# Editing a minibinder against a putative pre-16S rRNA nuclease

A methionine sits on a strand of our target, a putative pre-16S rRNA nuclease from a Chlamydiota bacterium, offering a flexible, greasy side chain next to a short loop. An 88-residue helical minibinder was modelled across this strand and the neighbouring helices.

Target sequence: MRILGIDYGKKRIGVSISSKVAQMALPLATIEHEGSLPKAMMLLKKKFLELKDIKEIALGWPLLMSGEQSPMCKEVLQFKSLLEATFKIPVYLVDERLTTKIAEDSFKSIGISRKDRTAHIDQAAAVNILNTFLDKKKYL

Starting binder: MSIKEFFKELKKELLNAESYEEFKEVAKKFFKKLSKLKPDDPAFKLALQFLIAILIRVVRNKNKSEKEQQELLKEDKKEFLAFMKLNQ

Predicted complex (target, then binder):
Amino acid sequence: MRILGIDYGKKRIGVSISSKVAQMALPLATIEHEGSLPKAMMLLKKKFLELKDIKEIALGWPLLMSGEQSPMCKEVLQFKSLLEATFKIPVYLVDERLTTKIAEDSFKSIGISRKDRTAHIDQAAAVNILNTFLDKKKYL
Amino acid sequence: MSIKEFFKELKKELLNAESYEEFKEVAKKFFKKLSKLKPDDPAFKLALQFLIAILIRVVRNKNKSEKEQQELLKEDKKEFLAFMKLNQ
Repeated sequence: MRILGIDYGKKRIGVSISSKVAQMALPLATIEHEGSLPKAMMLLKKKFLELKDIKEIALGWPLLMSGEQSPMCKEVLQFKSLLEATFKIPVYLVDERLTTKIAEDSFKSIGISRKDRTAHIDQAAAVNILNTFLDKKKYL
Repeated sequence: MSIKEFFKELKKELLNAESYEEFKEVAKKFFKKLSKLKPDDPAFKLALQFLIAILIRVVRNKNKSEKEQQELLKEDKKEFLAFMKLNQ
């Protein structure tokens, strides 16, 4: 019934969750793992046990604007494999180049400067990743 | 203003809003309030992401019929309330 959005970073993992009814992405947690994949998985497993009905995971895939893989993409692929092995649910990569448009439009609509928009979008990556996944699914 | 007071006031204004245009004005107001807080507070990131979630609903739904917007607004309020109760 629910989907997690994950923004994997070197020291922190941003986690978002889909609402049950309105199909919206809401922030859930920031997990600090300090560069340790085993610690990251342990903390996620603890968080995951607190949740019910997690059906899928949307995992951000930080491609460069050129379409080439960034240095983080290899770590993300390793993390994807760990998630699949640990939780036994589908994990889908979400192209992060596509995640910023609706957030940009949202910030423009209330007059946030371009400089501030960039900083704010980065802080909301997990919500943006999940919203992008939900848009593509639309459960058509 | 504390982050707890921030969410209490945000909750009140979201519930009183009767349109997505009013949701947008609430979000705009609270983005200004948030910019006066320290960005290294863990609750700052939570508040920022929540305001973005509100704005995304505005952008997605503002071109729908007024009847559809009112139905979605009602559902959105329920989800936002449930979220804020979990984070009190």

All structures and outcomes here were computed, not measured. Each mutant was compared with the parent, the best design up to that point. Edited residues always belong to the binder, and the residues they touch belong to the target.

## 1. R57P

Arg57, in the binder's third helix, lay against that methionine, the target's Met24. R57P was predicted to be an improvement, and became the parent.

Pro57 only grazed Met24, while contacts shifted elsewhere: the binder's Phe44 reached target His120, and its Phe50 left target Leu26. Proline usually strains a helix, and these contacts offered no clear explanation for the gain.

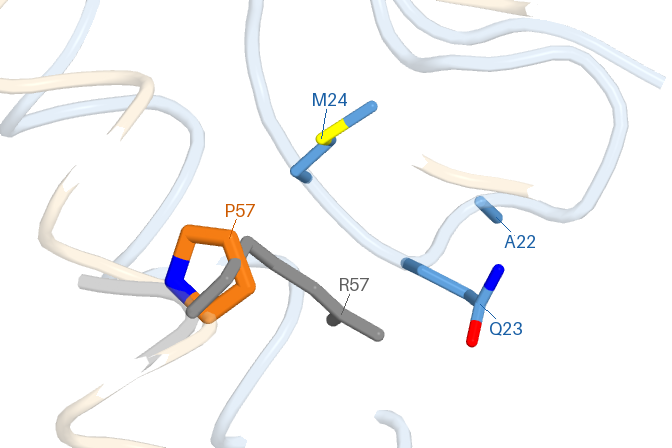
R57P near target Ala22, Gln23 and Met24, with the old side chain gray, the new one orange and target residues blue. Only one of the repeated predictions is pictured each time, with dashes for its possible hydrogen bonds; the description keeps to bonds found in a majority of the models.

## 2. L73A+E79K+L86E

In the fourth helix, Leu73 and Leu86 had no steady target contact, while Glu79 paired with Arg2 and touched Ser19, Lys20 and Met24. Predicted engagement of the target intensified sharply, and all three edits were carried forward.

The pose shifted. Ala73 made no steady contact and Lys79 only brushed the target, but Glu86 rested on Val21 and hydrogen-bonded to the backbone of Ala22. That loop anchor may have helped, though the edits were not separated.

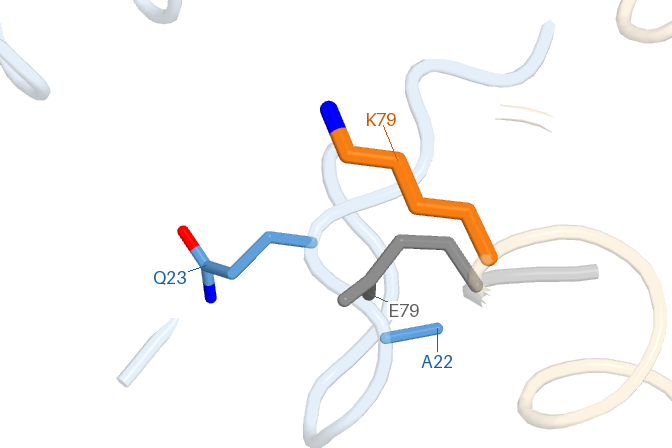
E79K near target Ala22 and Gln23, with the old binder laid onto the new pose.

## 3. A53Y+R60Y

Ala53 sat against Leu26. Arg60 hydrogen-bonded to Asn128 and Thr132 and formed a salt bridge with Asp135. Introduced into this binder, the pair was a major setback for predicted binding.

The model could not place the mutant with confidence. Tyrosine may have crowded position 53, and it could not supply arginine's charge at 60.

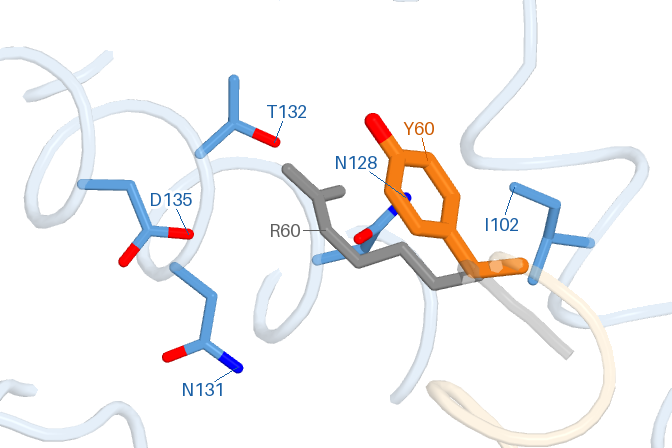
R60Y with target Ile102, Asn128, Asn131, Thr132 and Asp135.

## 4. F50L+K67E+A82K

Phe50 leaned on Met24, Ala82 grazed Ala22, and Lys67 had no steady partner. The combination was predicted to be a large step backward.

Lys82 reached Val21 and Ala22, and Glu67 stayed clear of the target. Leu50 hardly met Met24, and the binder's Ala53 lost target Leu26. Thinner hydrophobic cover on the strand was one plausible cause.

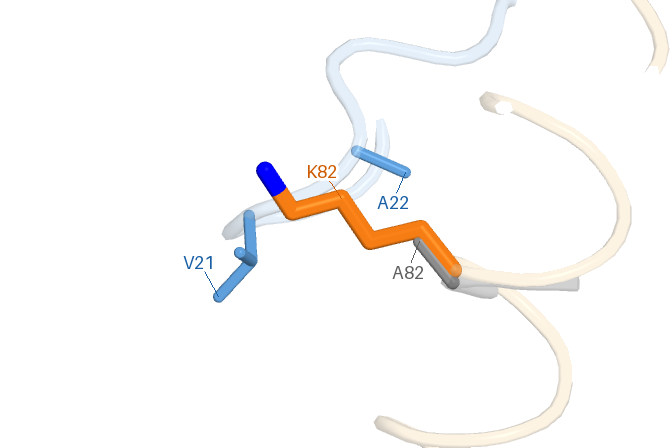
A82K beside target Val21 and Ala22.

## 5. E86W

Glu86 touched Val21 and bonded to the Ala22 backbone. With tryptophan there, modelled engagement waned steeply.

No reliable pose emerged. As a lone edit, this suggested that the loop favored a hydrogen-bond acceptor such as carboxylate over a bulky ring.

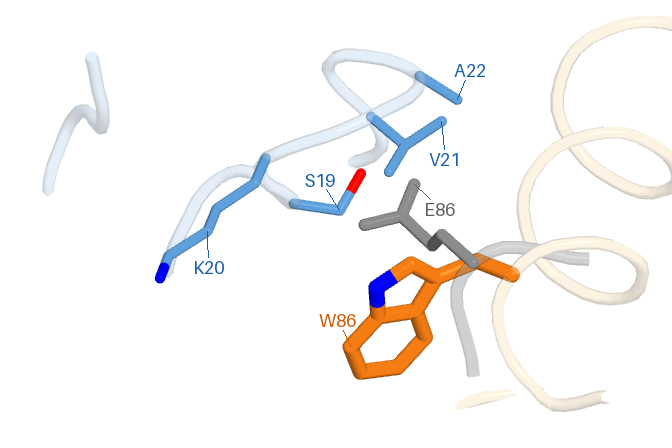
E86W at the target loop, with Ser19, Lys20, Val21 and Ala22.

## 6. K24T

The binder's Lys24, in its second helix, rested on the target's Ile110. K24T was a severe setback for predicted binding.

Thr24 merely skimmed Ser109. Farther away, the binder's Ile52 lost target His120, and its Glu86 traded packing on target Val21 for a bond to the Lys20 backbone. A short, branched side chain may have suited the helix poorly and unsettled the fit.

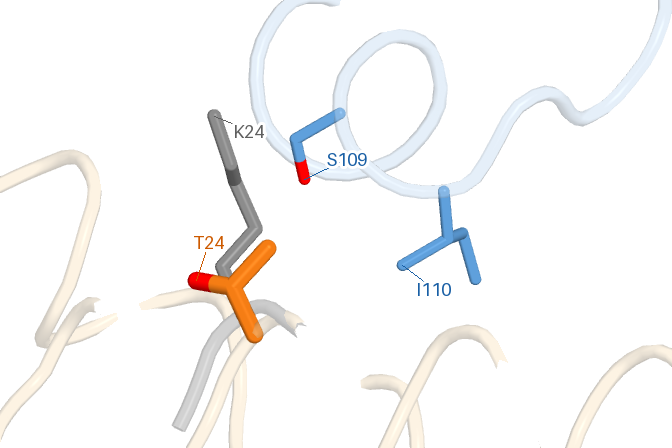
K24T near target Ser109 and Ile110.

## 7. K28I

Lys28, a turn along the same helix, also lay on Ile110. The model rated K28I a substantial loss.

Ile28 kept that contact, although the binder's Lys24 lost its own. So small a change did not readily explain the drop, but extra hydrophobicity brought no predicted benefit here.

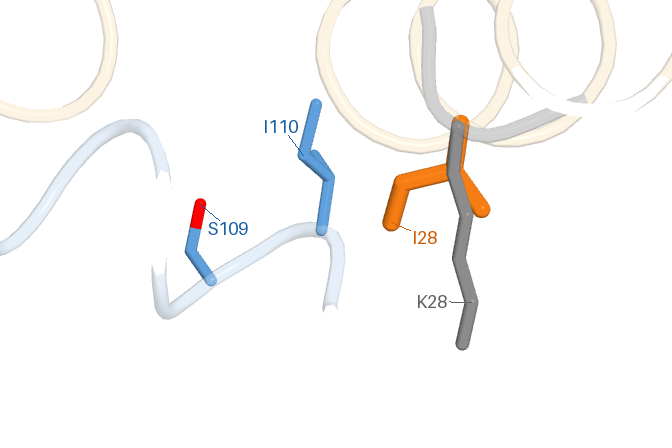
K28I near target Ser109 and Ile110.

## 8. I56V+P57R

Ile56 nestled against Ala124 and Val127, while Pro57 had no steady contact in this parent. Predicted engagement rose strongly, and this mutant became the parent.

Val56 settled on Val127 and Asn128. The restored Arg57, which had originally touched Met24, now hydrogen-bonded to Asn131 and paired with Asp135. The shifted pose had probably given arginine a better job, though the smaller valine or the removal of proline could also have contributed.

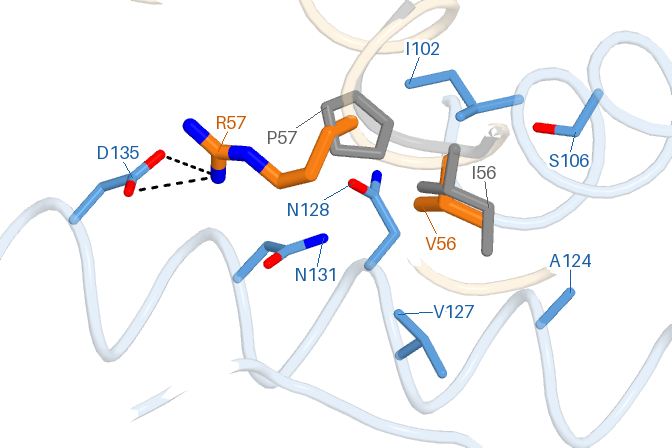
I56V and P57R with target residues including Ala124, Val127, Asn128, Asn131 and Asp135.

## 9. K79V+F83M+E86D

Lys79 brushed Ala22, Gln23 and Met24, and Phe83 covered Ser19, Met24 and Leu26. Glu86 by now bonded to the backbone of Lys20, Val21 and Ala22. Together, the edits badly hurt predicted binding.

Val79 packed against Ala22 and Met24, and Met83 kept phenylalanine's partners, but Asp86 scarcely reached the loop. Aspartate, one carbon shorter, may have been unable to make the backbone bonds.

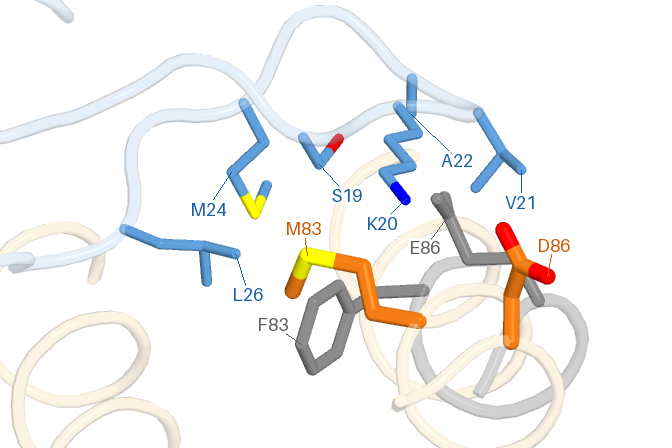
F83M and E86D with target Ser19, Lys20, Val21, Ala22, Met24 and Leu26.

## 10. A53S+L55F+E86K

Ala53 touched Leu26, Leu55 spanned Ser106 and Ile110, and Glu86 held the loop backbone. This trio was predicted to be far worse than the parent.

Ser53 bonded to the Ala25 backbone, Phe55 kept only Ile110, and Lys86 touched Val21 without hydrogen bonds. Lysine cannot accept bonds from backbone NH groups, which may explain part of the loss.

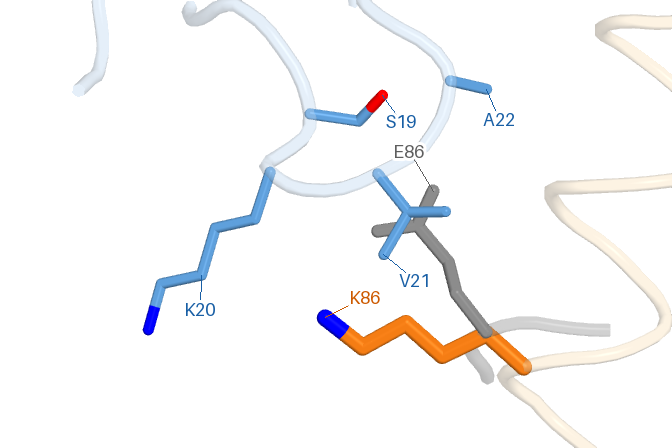
E86K beside target Ser19, Lys20, Val21 and Ala22.

## 11. F50D+A53K

Phe50 and Ala53 covered Met24 and Leu26, respectively. Modelled engagement by this variant fell heavily.

Its placement on the target was uncertain. Both edits put charges where greasy surfaces had met, and burying a charge without a partner is usually costly.

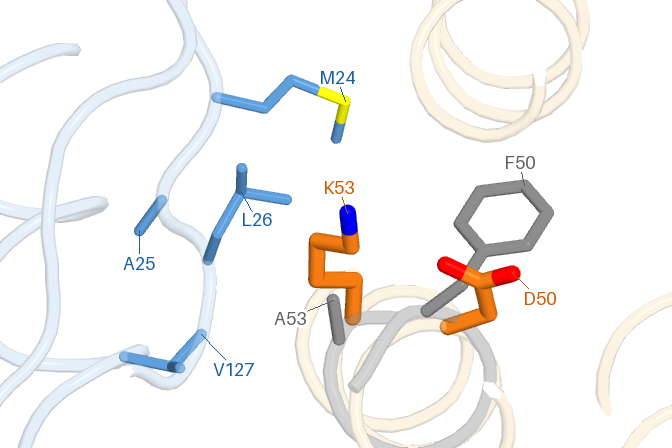
A53K and F50D with target Met24, Ala25, Leu26 and Val127.

## 12. F83Y

Phe83 lay across Ser19, Met24 and Leu26. F83Y was a neutral change for predicted binding, and the parent stayed.

Tyr83 kept the same partners, although the binder's Ala82 slipped off target Ala22. The ring apparently did the work, with the hydroxyl tolerated but unrewarded.

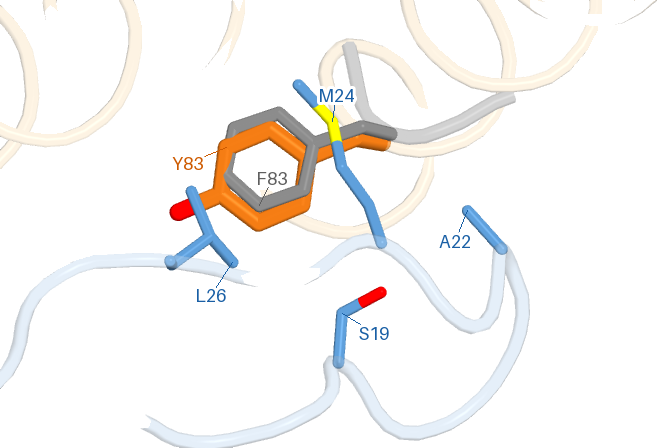
F83Y with target Ser19, Ala22, Met24 and Leu26.

## 13. R60L

Arg60 packed along Ile102, Asn128 and Asn131, bonded to Asn128 and Thr132, and paired with Asp135. R60L was predicted to be a serious setback.

Leu60 still touched Ile102 and Asn131, but the hydrogen bonds and salt bridge were gone. This isolated edit suggested that arginine's charged tip mattered, and that packing could not replace it.

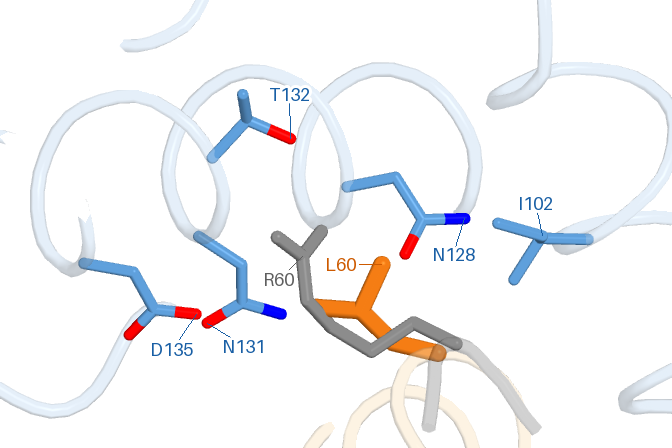
R60L with target Ile102, Asn128, Asn131, Thr132 and Asp135.

## 14. E75K+L81A

Glu75 formed a salt bridge with Lys138, and Leu81 had no steady target contact. Predicted engagement persisted essentially unchanged, so the parent was kept.

Neither new residue held on to the target. The lost bridge seemed dispensable, perhaps because water competes well for charges at an interface's edge.

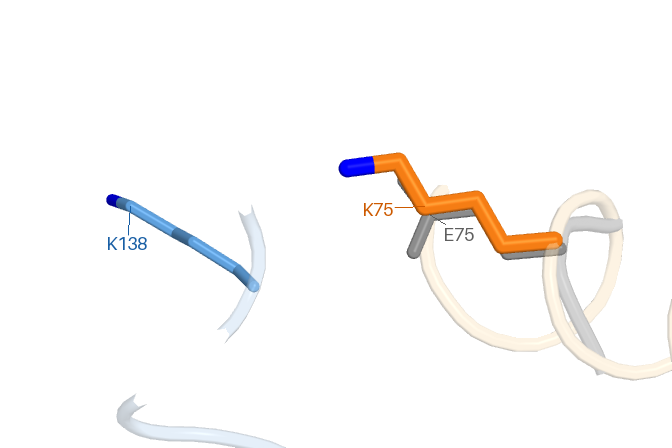
E75K near target Lys138.

## 15. A53W+E75D

Ala53 rested on Leu26, and Glu75 paired with Lys138. These edits were a large setback for computed binding.

Asp75 barely reached Lys138, while Trp53 spread over Met24, Ala25 and Leu26. The binder's Arg57 lost its bridge to target Asp135, and its Arg60 loosened from target Asn128. Since the previous mutant had tolerated losing the Lys138 bridge, the likelier culprit was tryptophan wedging the third helix away.

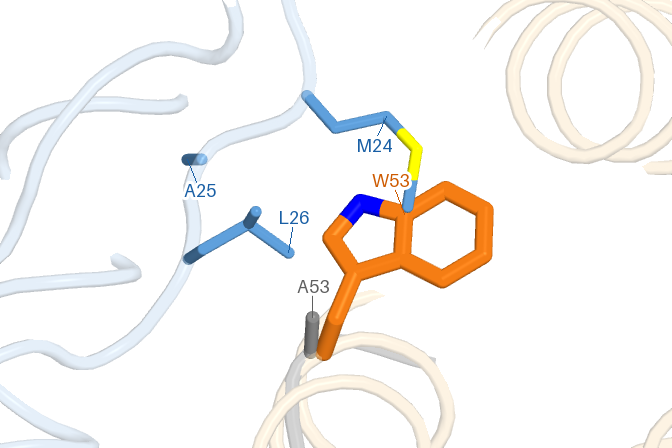
A53W against target Met24, Ala25 and Leu26.

## 16. V59N+K79S

Val59 sat against Ile102, Asp105 and Ser106, and Lys79 lightly touched Ala22, Gln23 and Met24. The pair was predicted to be a setback.

Asn59 kept valine's neighbours and added a bond to the Ile102 backbone, while Ser79 remained marginal. The binder's Lys62 lost its salt bridge with target Asp105. The new bond may not have repaid that loss and the cost of burying a polar group.

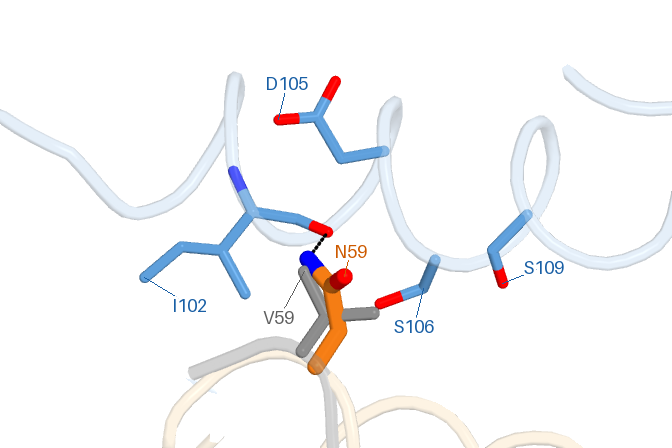
V59N with target Ile102, Asp105, Ser106 and Ser109.

## What this target wants

The best design was mutant 8, which carried I56V+L73A+E79K+L86E, with position 57 back to arginine. It had a confidently modelled interface and was predicted to bind far better than the start.

Final binder: MSIKEFFKELKKELLNAESYEEFKEVAKKFFKKLSKLKPDDPAFKLALQFLIAILVRVVRNKNKSEKEQQELAKEDKKKFLAFMKENQ

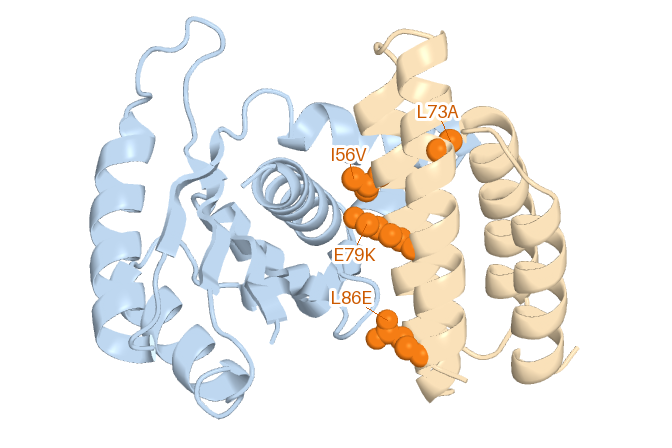
The final complex, with the target pale blue, the binder pale orange and side chains that differ from the start as orange spheres.

The predictions favored polar anchors on either side of a hydrophobic patch. On one side, binder Arg57 and Arg60 met the target's Asp135 and nearby polar residues. On the other, binder Glu86 had the length and chemistry to grip the backbone from target Lys20 to Ala22. Single edits supported Arg60 and Glu86 most directly.

Between them, the target's Met24 and Leu26 were best covered by phenylalanine at binder position 50, alanine at 53, and phenylalanine or tyrosine at 83. Against the target's helices, the favored design used aliphatic residues at 52, 55, 56 and 59, with lysines at 24 and 28. The preferences at 50, 53, 55, 56 and 59 rested on combined edits, and 52 was never varied. Positions 75 and 81 looked forgiving.

The predictions argued against bulk at 53, charges on the hydrophobic strand, branched replacements for the two lysines, and any trade of the polar anchors for greasy contact.